# Substitutions in an antibody Fv against a Helcococcus kunzii adhesin domain

The site on this adhesin domain-containing protein from Helcococcus kunzii posed a problem of mixed chemistry. Its strands carried hydrophobic side chains among serines and threonines, while its loops presented acidic groups, an arginine, a proline and exposed backbone. A binder had to cover the nonpolar surface without leaving the polar groups short of partners. All structures and binding effects described here, however plausible, were computed and not measured.

Target sequence: MVTVKTLEELIKEISKENNTIEVAGSILIPQSLKLAKGVKISGSEDLGFLSFSEGGLVLNADNDVKNLMISATPSGRAIYLESSKKDLGTIKLENLTVTGQVQILTRRSNNKEN

Starting Fv: VH: QVQLKQSDAELVKPGASVKISCKASGYTFTKYLIHWVKQKPEQGLDWIGYIAPKFSFAKYNEKFKDKVTLTADKSSSTASMHLNSLTSEDSAVYFCKRYENGIEYWGQGTTLTVSS VL: DILMTQSHKFMSTSVGDRVSITCKASQDVRKYLAWYQQKPGRSPKVLIYSASKRATGVPDRFTGSGSGTDFTLTISNVQSEDLTDYFCQQDYRWPLTFGVGTKLELK

Predicted complex (target, then binder):
Amino acid sequence: MVTVKTLEELIKEISKENNTIEVAGSILIPQSLKLAKGVKISGSEDLGFLSFSEGGLVLNADNDVKNLMISATPSGRAIYLESSKKDLGTIKLENLTVTGQVQILTRRSNNKEN
Amino acid sequence: QVQLKQSDAELVKPGASVKISCKASGYTFTKYLIHWVKQKPEQGLDWIGYIAPKFSFAKYNEKFKDKVTLTADKSSSTASMHLNSLTSEDSAVYFCKRYENGIEYWGQGTTLTVSS
Amino acid sequence: DILMTQSHKFMSTSVGDRVSITCKASQDVRKYLAWYQQKPGRSPKVLIYSASKRATGVPDRFTGSGSGTDFTLTISNVQSEDLTDYFCQQDYRWPLTFGVGTKLELK
């Protein structure tokens, strides 16, 4: 488990598949960040705060996200998943305070030629 | 019941500073952002910024970053907006608010009048 | 900053009519647009969020439509209490920005 306090540290650690990450404090994030597969990310003993200037936290297969405050614009997508993949495994969202939307969209368009 | 109660109207002189407060009740103060909005008479509204009370973290509209400081006192569940170096352009009604999907909670507004 | 333009400061209508208030964004804001009603001396009240979703407790005579840059608030069967101010707000990008408003008046 690795503790991150800065944007640079966060970006580095969320790119490592199956990594376990603890957010300590508040991190300003200029654009969407995508978690690598299997990443587990949690706030420290006192909730961590991820503040997105644009976009939000983008989920991937087998992500576990807990004990965080996550802020986007009020109608923006603070946490989202857009995937045409069927093999997403288990995604966990627990004890989150979210400003913005949580949007999980999977491919179910039978009207598309795919 | 979520409520945001703002401090009373202020009449102040140019060059002074003022604090406008917003006391929250009916919810866990540290779990939500408090936003601030300026409304000048017969003009539109300006978003000033927000405070995340748990972290004392503030985000500002660039046009207000040198005018406004946002703070929060967790023990009293009170967010405050500090305005410095007041001019007549700062005369407005100021609102605090909390966003929630499909429901928004607004303070009643605080009228600031800057008069020589 | 994204400029929100309401081209009509004033619109005249009669009780029972249908009126449409327009709002144009200077950039694509997708569906991240809200409509507010404000009565004199009162705090604003959200009517519509996400362009077309009605806020809790808002009568169904209020409908929102549009996406991208062009948005419309439609009031069907106008009531006397609807004769007040309406403004839009985008919440796609910081800073959040508002239209200057449209005042709906009795014809």
């Amino acid at each position: 488990m690795v503790t991150v306090k800065t944007l640079e540290e966060l970006i580095k650690e969320i790119s490592k598949e199956n990594n376990t990450i603890e957010v300590a404090g508040s991190i300003l994030i200029p654009q969407s960040l995508k978690l690598a597969k299997g990443v587990k990310i949690s706030g420290s003993e006192d909730l961590g705060f991820l503040s997105f200037s644009e976009g939000g936290l983008v989920l991937n297969a087998d992500n576990d996200v807990k004990n965080l405050m996550i802020s986007a614009t009020p109608s923006g997508r603070a946490i989202y998943l857009e995937s045409s993949k069927k093999d997403l495994g288990t995604i966990k969202l627990e004890n989150l305070t979210v400003t913005g939307q949580v949007q999980i969209l999977t491919r179910r368009s039978n009207n598309k030629e795919n | 019941q979520v409520q945001l109660k703002q401090s009373d109207a202020e009449l102040v002189k140019p060059g002074a500073s003022v604090k406008i407060s917003c006391k929250a009740s009916g919810y866990t103060f540290t779990k939500y952002l408090i936003h601030w909005v300026k409304q000048k008479p017969e003009q539109g509204l300006d978003w000033i910024g927000y405070i995340a009370p748990k972290f004392s973290f503030a985000k500002y509209n660039e046009k207000f970053k040198d005018k406004v400081t946002l703070t929060a006192d967790k023990s009293s569940s009170t967010a405050s907006m500090h305005l410095n170096s007041l001019t007549s352009e700062d005369s407005a009604v100021y609102f605090c608010k909390r966003y929630e999907n499909g429901i928004e909670y607004w303070g009643q507004g605080t009228t600031l009048t800057v008069s020589s | 900053d994204i400029l929100m333009t309401q081209s009509h400061k004033f619109m005249s209508t009669s009780v029972g009519d249908r009126v449409s208030i327009t709002c144009k964004a200077s950039q694509d804001v997708r569906k991240y647009l809200a409509w507010y009603q404000q009565k004199p001396g009162r705090s604003p009240k959200v009517l519509i969020y996400s362009a077309s979703k009605r806020a809790t407790g808002v009568p169904d005579r209020f409908t929102g439509s549009g996406s991208g840059t062009d948005f419309t608030l439609t009031i069907s069967n106008v009531q006397s209490e609807d004769l007040t101010d309406y403004f839009c707000q985008q919440d796609y990008r910081w800073p959040l920005t508002f239209g200057v408003g449209t005042k709906l008046e009795l014809k």

Residues were numbered sequentially along each chain, without an antibody numbering scheme. Binder residues are marked VH or VL. Each round was made from, and compared with, the best design so far, called the baseline.

At the start, VH CDR-H2 covered the target's Leu28, Leu47 and Phe49, while VL CDR-L3 met the target's loops around Glu54 and from Thr73 to Ser75.

## Round 1

With leucine in place of VH Tyr99 and threonine in place of VL Tyr92, predicted binding was essentially unchanged. The CDR-H3 leucine lay against target Pro74 as the tyrosine had. In CDR-L3, a marginal contact with target Thr73 became a backbone hydrogen bond, while nearby contacts showed both gains and losses. Neither aromatic ring seemed essential, and the baseline stood.

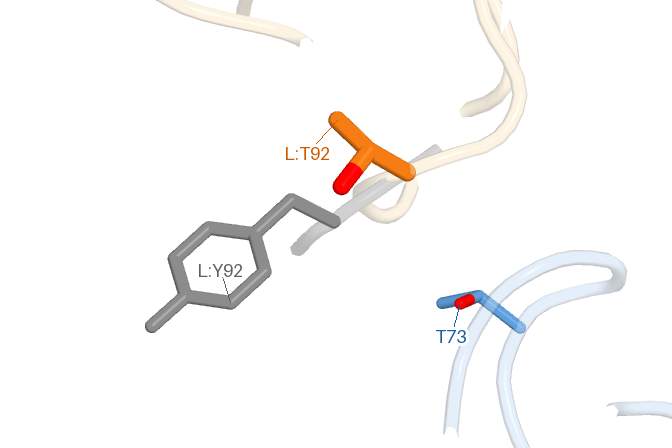
Threonine (orange) in place of VL Tyr92 (gray), beside target Thr73 (blue). In every panel, a dashed line is a polar contact in that particular model; a bond that most other predictions lack is treated as absent in the text.

## Round 2

Valine in place of VH Phe55, with asparagine in place of VL Lys31, came out far ahead in the prediction. The CDR-H2 phenylalanine had spread over target Gly25, Leu47, Gly48 and Phe49; valine kept only Leu47 and Phe49. VH Ala52 and Lys54 gained packing on target Met69, although the lysine gave up packing on Asp46 and Leu47.

The smaller side chain may have let the loop settle closer to Met69. VL position 31 had no stable target contact before or after, but its contribution was not tested separately. Both substitutions entered the baseline.

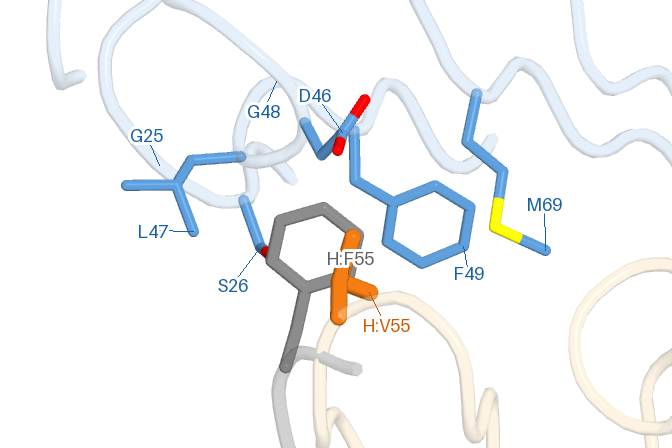
Valine in place of VH Phe55, with target Gly25, Leu47, Gly48, Phe49 and Met69.

## Round 3

Phenylalanine in place of VH Tyr50 and arginine in place of VH Lys54 ranked worse and were dropped. Lacking the hydroxyl, position 50 lost its hydrogen bond to target Ser51 and most of its contact with Phe49. Arginine still packed on target Met69 and Thr97, but traded the lysine's salt bridge with Asp46 for a hydrogen bond to Thr97. Either polar loss could have been responsible.

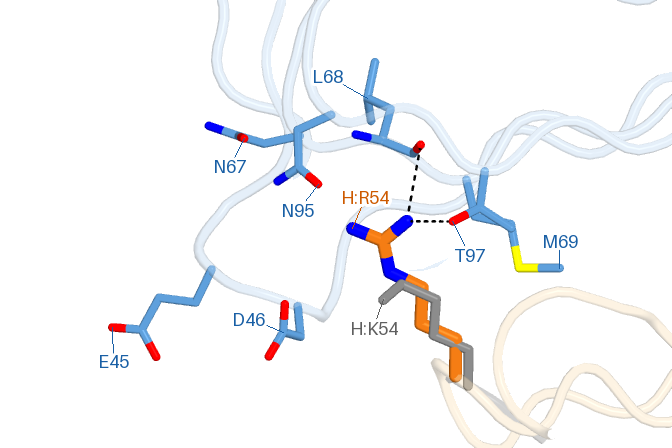
Arginine in place of VH Lys54, with target Asp46, Met69 and Thr97.

## Round 4

Asparagine in place of VH Tyr32, together with isoleucine in place of VH Val55, reduced predicted binding. The CDR-H1 tyrosine had made no lasting contact, and asparagine only grazed target Thr99. Isoleucine covered target Leu47 and Phe49 as valine had, but VH Lys54 left Met69. The extra carbon may have nudged CDR-H2, or the tyrosine may have supported its own loop. Neither change was kept.

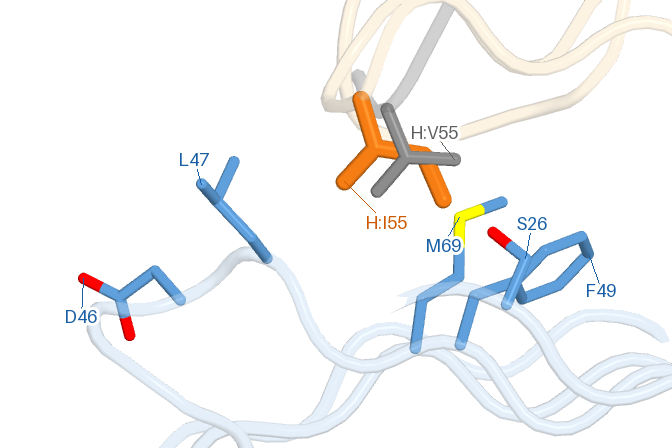
Isoleucine in place of VH Val55, with target Leu47, Phe49 and Met69.

## Round 5

Tyrosine in place of VL Arg93 was expected to reduce affinity sharply. The CDR-L3 arginine had formed a salt bridge with target Glu54, whereas the neutral ring merely rested against it. VH Lys54 also lost its packing on target Met69. This acidic loop appeared to prefer a positive neighbor, and arginine stayed.

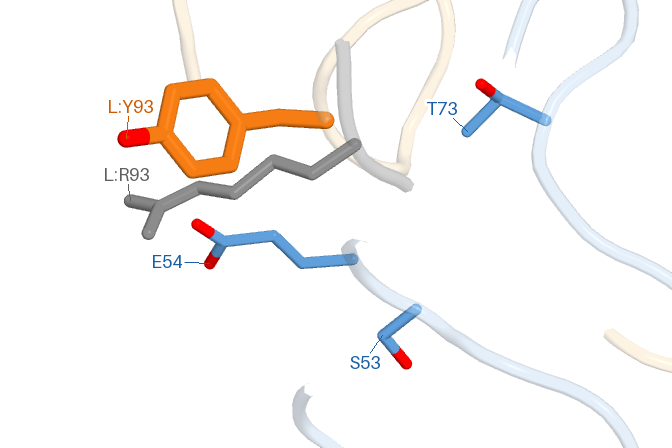
Tyrosine in place of VL Arg93, with target Ser53, Glu54 and Thr73.

## Round 6

With phenylalanine in place of VL Leu96, the Fv was far less likely to bind, by the model. Leucine had packed on target Pro74 from the end of CDR-L3, but the variant could not be placed reliably on the target. The space beside the proline was perhaps too tight for a rigid ring. Leucine was retained.

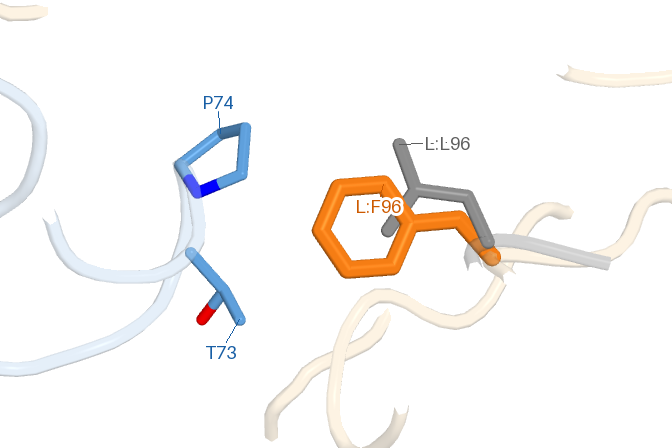
Phenylalanine in place of VL Leu96, with target Thr73 and Pro74.

## Round 7

Asparagine in place of VL Tyr92 ranked about level with the baseline, which was kept. Tyrosine had leaned on target Glu54, while asparagine only brushed Ser53, Glu54 and Thr73. As in round 1, this position appeared to tolerate a smaller polar residue.

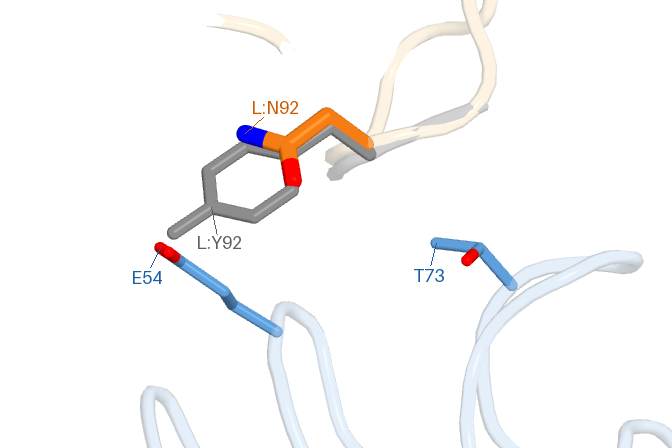
Asparagine in place of VL Tyr92, with target Glu54 and Thr73.

## Round 8

Serine in place of VH Leu33 came out behind in the prediction and was set aside. The CDR-H1 leucine had covered target Met69 and Thr99, which serine scarcely reached, and VH Lys54 again slipped off Met69. The short polar side chain probably left this strand surface poorly filled.

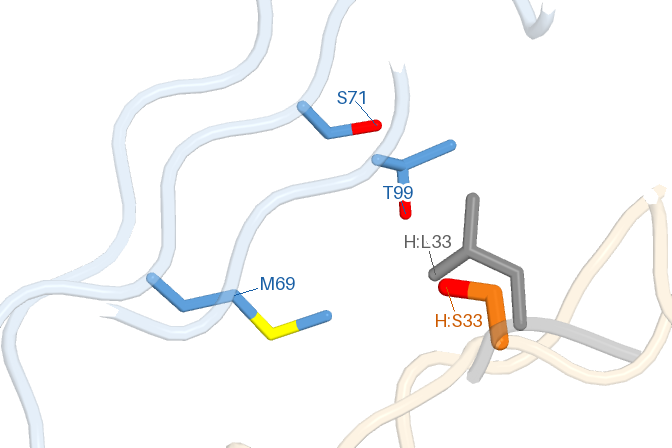
Serine in place of VH Leu33, with target Met69, Ser71 and Thr99.

## Round 9

Threonine in place of VH Ala52 and proline in place of VL Asp91 greatly reduced predicted binding. Alanine had fitted against target Phe49 and Met69. The aspartate residue had packed on target Pro74 and Ser75, hydrogen bonding through its backbone to Thr73 and also to both the side chain and backbone of Ser75.

No dependable binding geometry emerged. Proline lacks a carboxylate and restricts the backbone, and threonine may have crowded the alanine's space, so either could have been responsible. Both were discarded.

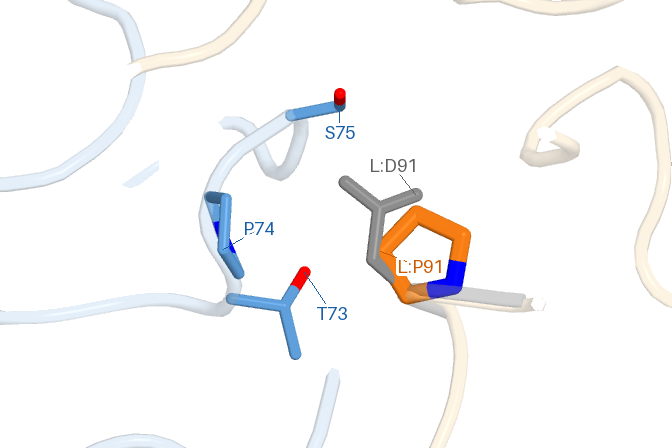
Proline in place of VL Asp91, with the variant laid onto the earlier design's pose beside target Thr73, Pro74 and Ser75.

## Round 10

Tyrosine in place of VH Leu33, combined with valine in place of VH Tyr99, ranked far worse. The original residues had packed on target Met69 and Thr99, and on Pro74, respectively; the variant's placement was uncertain. Tyrosine may have been too bulky at position 33, or valine too short at 99, where leucine had earlier been tolerated. The baseline held.

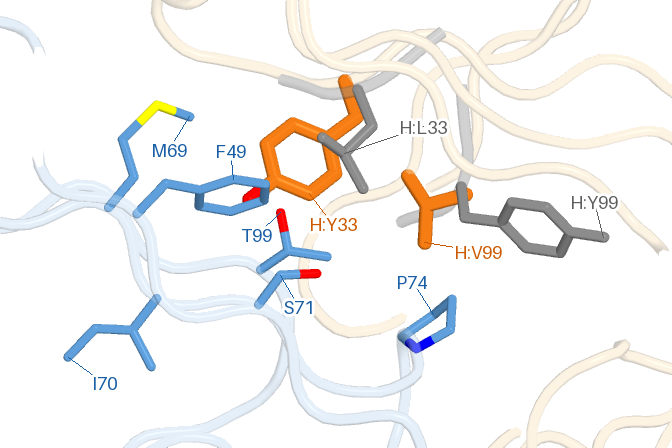
Tyrosine in place of VH Leu33 and valine in place of VH Tyr99, with target Met69, Ser71, Pro74 and Thr99.

## Round 11

Leucine in place of VH Asn101 improved predicted binding. The CDR-H3 asparagine had hardly reached target Pro74 and Gln101, whereas leucine packed against Ser75 and Gln101. Even polar residues offer carbon surface, and leucine probably covered it better. This single substitution joined the baseline.

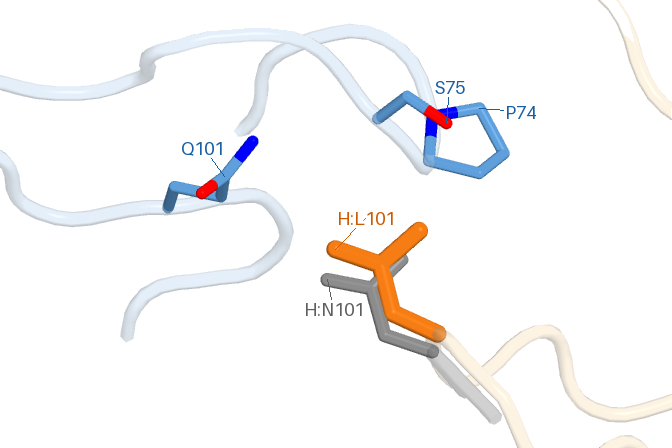
Leucine in place of VH Asn101, with target Pro74, Ser75 and Gln101.

## Round 12

Arginine in place of VH Tyr50 and phenylalanine in place of VL Leu96 fell far behind in the prediction. The tyrosine had engaged target Phe49 and Ser51, and the leucine Pro74, but no trustworthy complex was obtained for the variant. Since the phenylalanine alone had done similar harm in round 6, little could be concluded about arginine. Neither was adopted.

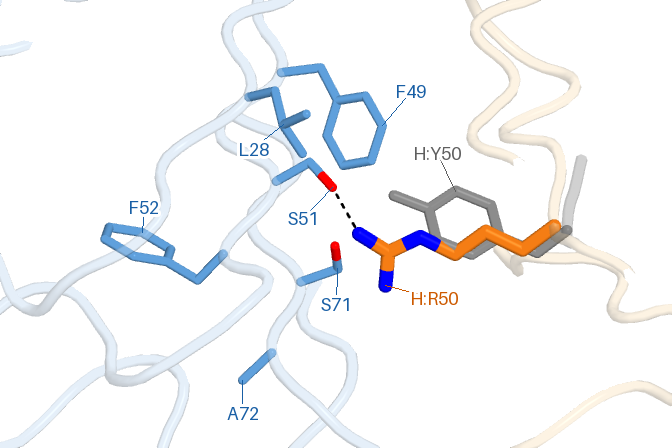
Arginine in place of VH Tyr50, with target Leu28, Phe49, Ser51 and Ser71.

## Round 13

Glutamate in place of VH Leu33 made the Fv much less likely to bind, by the model. Leucine had rested on target Thr99, and the variant found no well-defined position on the target. Burying a carboxylate against this uncharged surface was probably costly. Leucine remained, having outranked designs with small, aromatic and acidic replacements.

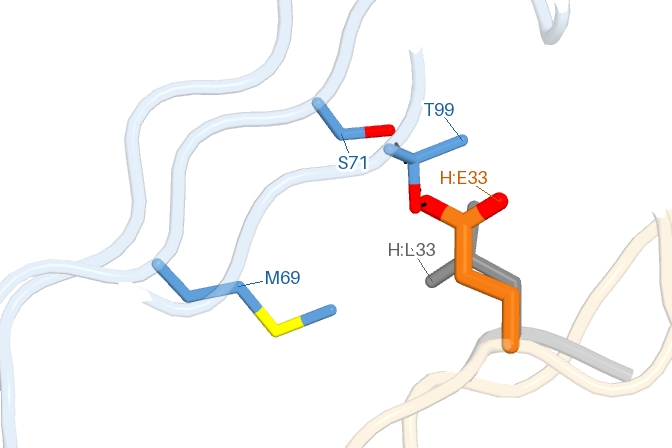
Glutamate in place of VH Leu33, with target Met69, Ser71 and Thr99.

## Round 14

Asparagine in place of VH Val55, with histidine in place of VL Tyr32, was expected to reduce affinity substantially. Valine's packing on target Leu47 and Phe49 dwindled to glancing contacts. In CDR-L1, histidine hydrogen bonded to target Ser75, where tyrosine had packed. VL Tyr92 gained a hydrogen bond to target Glu54, while VL Trp94 left Pro74. The new polar contacts apparently did not repay the lost packing, and both substitutions were rejected.

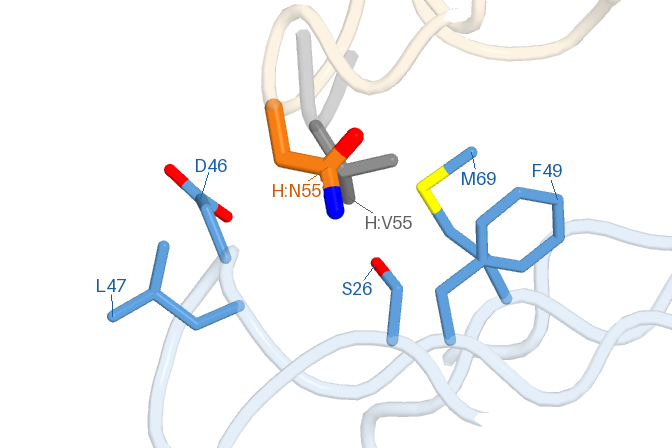
Asparagine in place of VH Val55, with target Ser26, Asp46, Leu47 and Phe49.

## Round 15

Threonine in place of VH Lys31 and methionine in place of VL Arg93 ranked worse, leaving the baseline intact. Position 31, in CDR-H1, was peripheral with either residue, just reaching target Thr97. Methionine preserved packing on target Glu54 but could not form the salt bridge. This echoed round 5, although the VH change may have contributed.

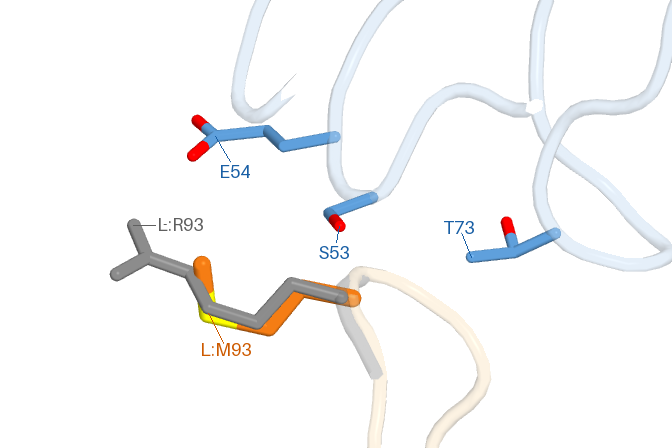
Methionine in place of VL Arg93, with target Ser53, Glu54 and Thr73.

## Round 16

Lysine in place of VL Arg93 and tyrosine in place of VL Trp94 were expected to enhance affinity greatly. Lysine packed on target Glu54, keeping a positive charge nearby without the salt bridge. Like tryptophan, tyrosine packed on target Ser53 and Thr73 and made a backbone-to-backbone hydrogen bond with Ser53. It lost contact with Pro74 and hydrogen bonded to the backbone of Ala72 instead of Phe52.

Hydrogen bonds also appeared from VH Lys59 to target Ser53 and from VL Tyr92 to target Glu54. The pair may have seated CDR-L3 better, though neither substitution could be credited alone. Both were carried forward.

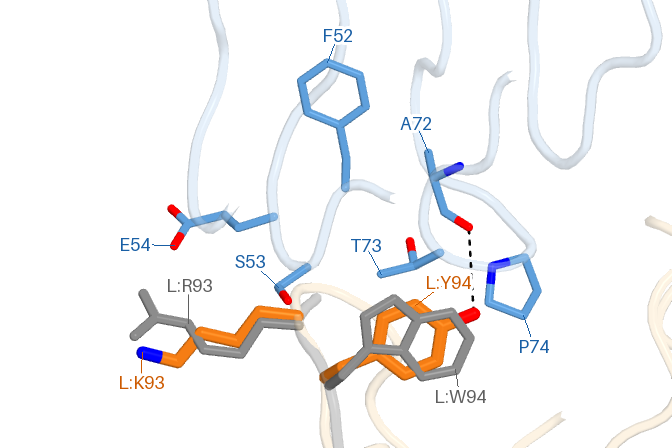
Tyrosine in place of VL Trp94 and lysine in place of VL Arg93, with target Phe52, Ser53, Glu54, Ala72 and Thr73.

## Round 17

With phenylalanine in place of VL Asp91 and methionine in place of VL Tyr94, predicted binding was much reduced. The Fv shifted on the target, and neither new residue held a stable contact. The original residues' hydrogen bonds to target Ser53, Ala72, Thr73 and Ser75 vanished, as did those of VH Lys59 and VL Tyr92. Nonpolar side chains seemed unable to anchor CDR-L3 here, and the baseline stayed.

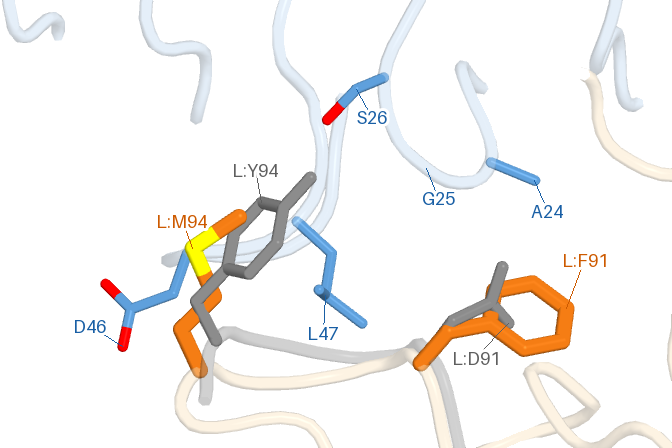
Phenylalanine in place of VL Asp91 and methionine in place of VL Tyr94, with the old binder laid onto the new pose near target Gly25, Ser26, Asp46 and Leu47.

## Round 18

Asparagine in place of VL Asp91 and arginine in place of VL Tyr94 ranked far worse and were not kept. The baseline's network with target Ser53 and Ala72 through Ser75 gave way to an unresolved placement. Polarity alone seemed insufficient: the carboxylate, the aromatic ring, or both may have been needed.

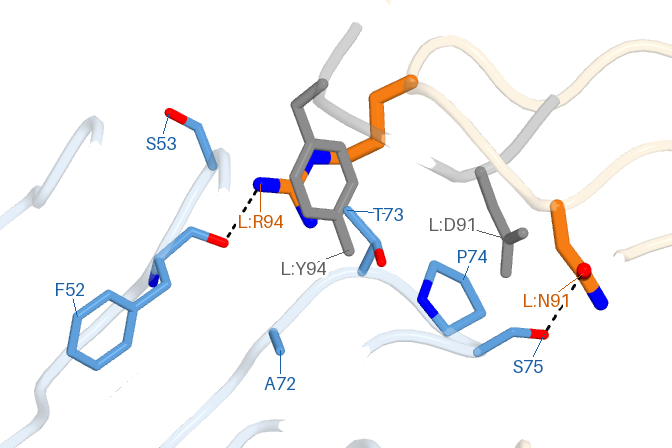
Asparagine in place of VL Asp91 and arginine in place of VL Tyr94, with target Ser53, Ala72, Thr73, Pro74 and Ser75.

## The final design and what the target wants

The design from round 16 was the best overall, ranking far above the start with a confidently predicted interface. It carried the new residues VH Val55 and Leu101, and VL Asn31, Lys93 and Tyr94.

Final Fv: VH: QVQLKQSDAELVKPGASVKISCKASGYTFTKYLIHWVKQKPEQGLDWIGYIAPKVSFAKYNEKFKDKVTLTADKSSSTASMHLNSLTSEDSAVYFCKRYELGIEYWGQGTTLTVSS VL: DILMTQSHKFMSTSVGDRVSITCKASQDVRNYLAWYQQKPGRSPKVLIYSASKRATGVPDRFTGSGSGTDFTLTISNVQSEDLTDYFCQQDYKYPLTFGVGTKLELK

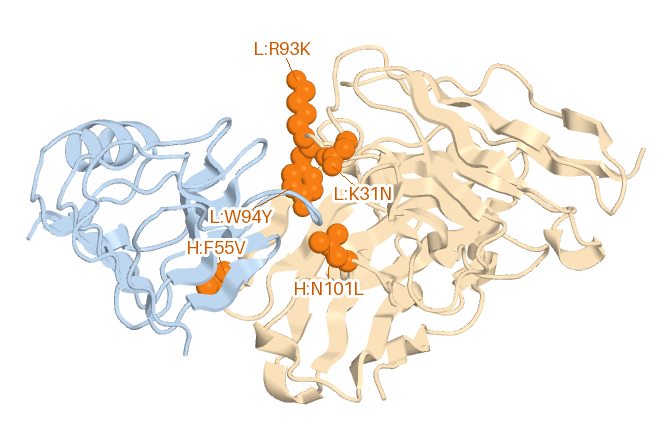
The final complex, with the target in pale blue, the binder in pale orange and side chains that differ from the start as orange spheres.

On the VH side, the predictions favored closely fitted nonpolar residues: Val55 on target Leu47 and Phe49, Leu33 on Thr99, and Leu101 on Ser75 and Gln101. VH Ala52 and Phe57 completed the cover of target Phe49. The favored designs also kept the VH Tyr50 hydroxyl for target Ser51 and VH Lys54 for target Asp46 and Met69.

On the VL side, they favored Asp91 hydrogen bonding to the target's Thr73 to Ser75 loop, Tyr94 between Ser53 and Ala72, a positive residue at 93 beside Glu54, and Leu96 against Pro74. VL position 92 was permissive where tested. VL Arg30 sat near the like charge of target Arg77 and was never varied.

The clearest things to avoid, by these predictions, were serine or glutamate at VH 33, phenylalanine at VL 96 and a neutral ring at VL 93. Paired substitutions also cautioned against a polar or larger residue at VH 55, and against replacing VL Asp91.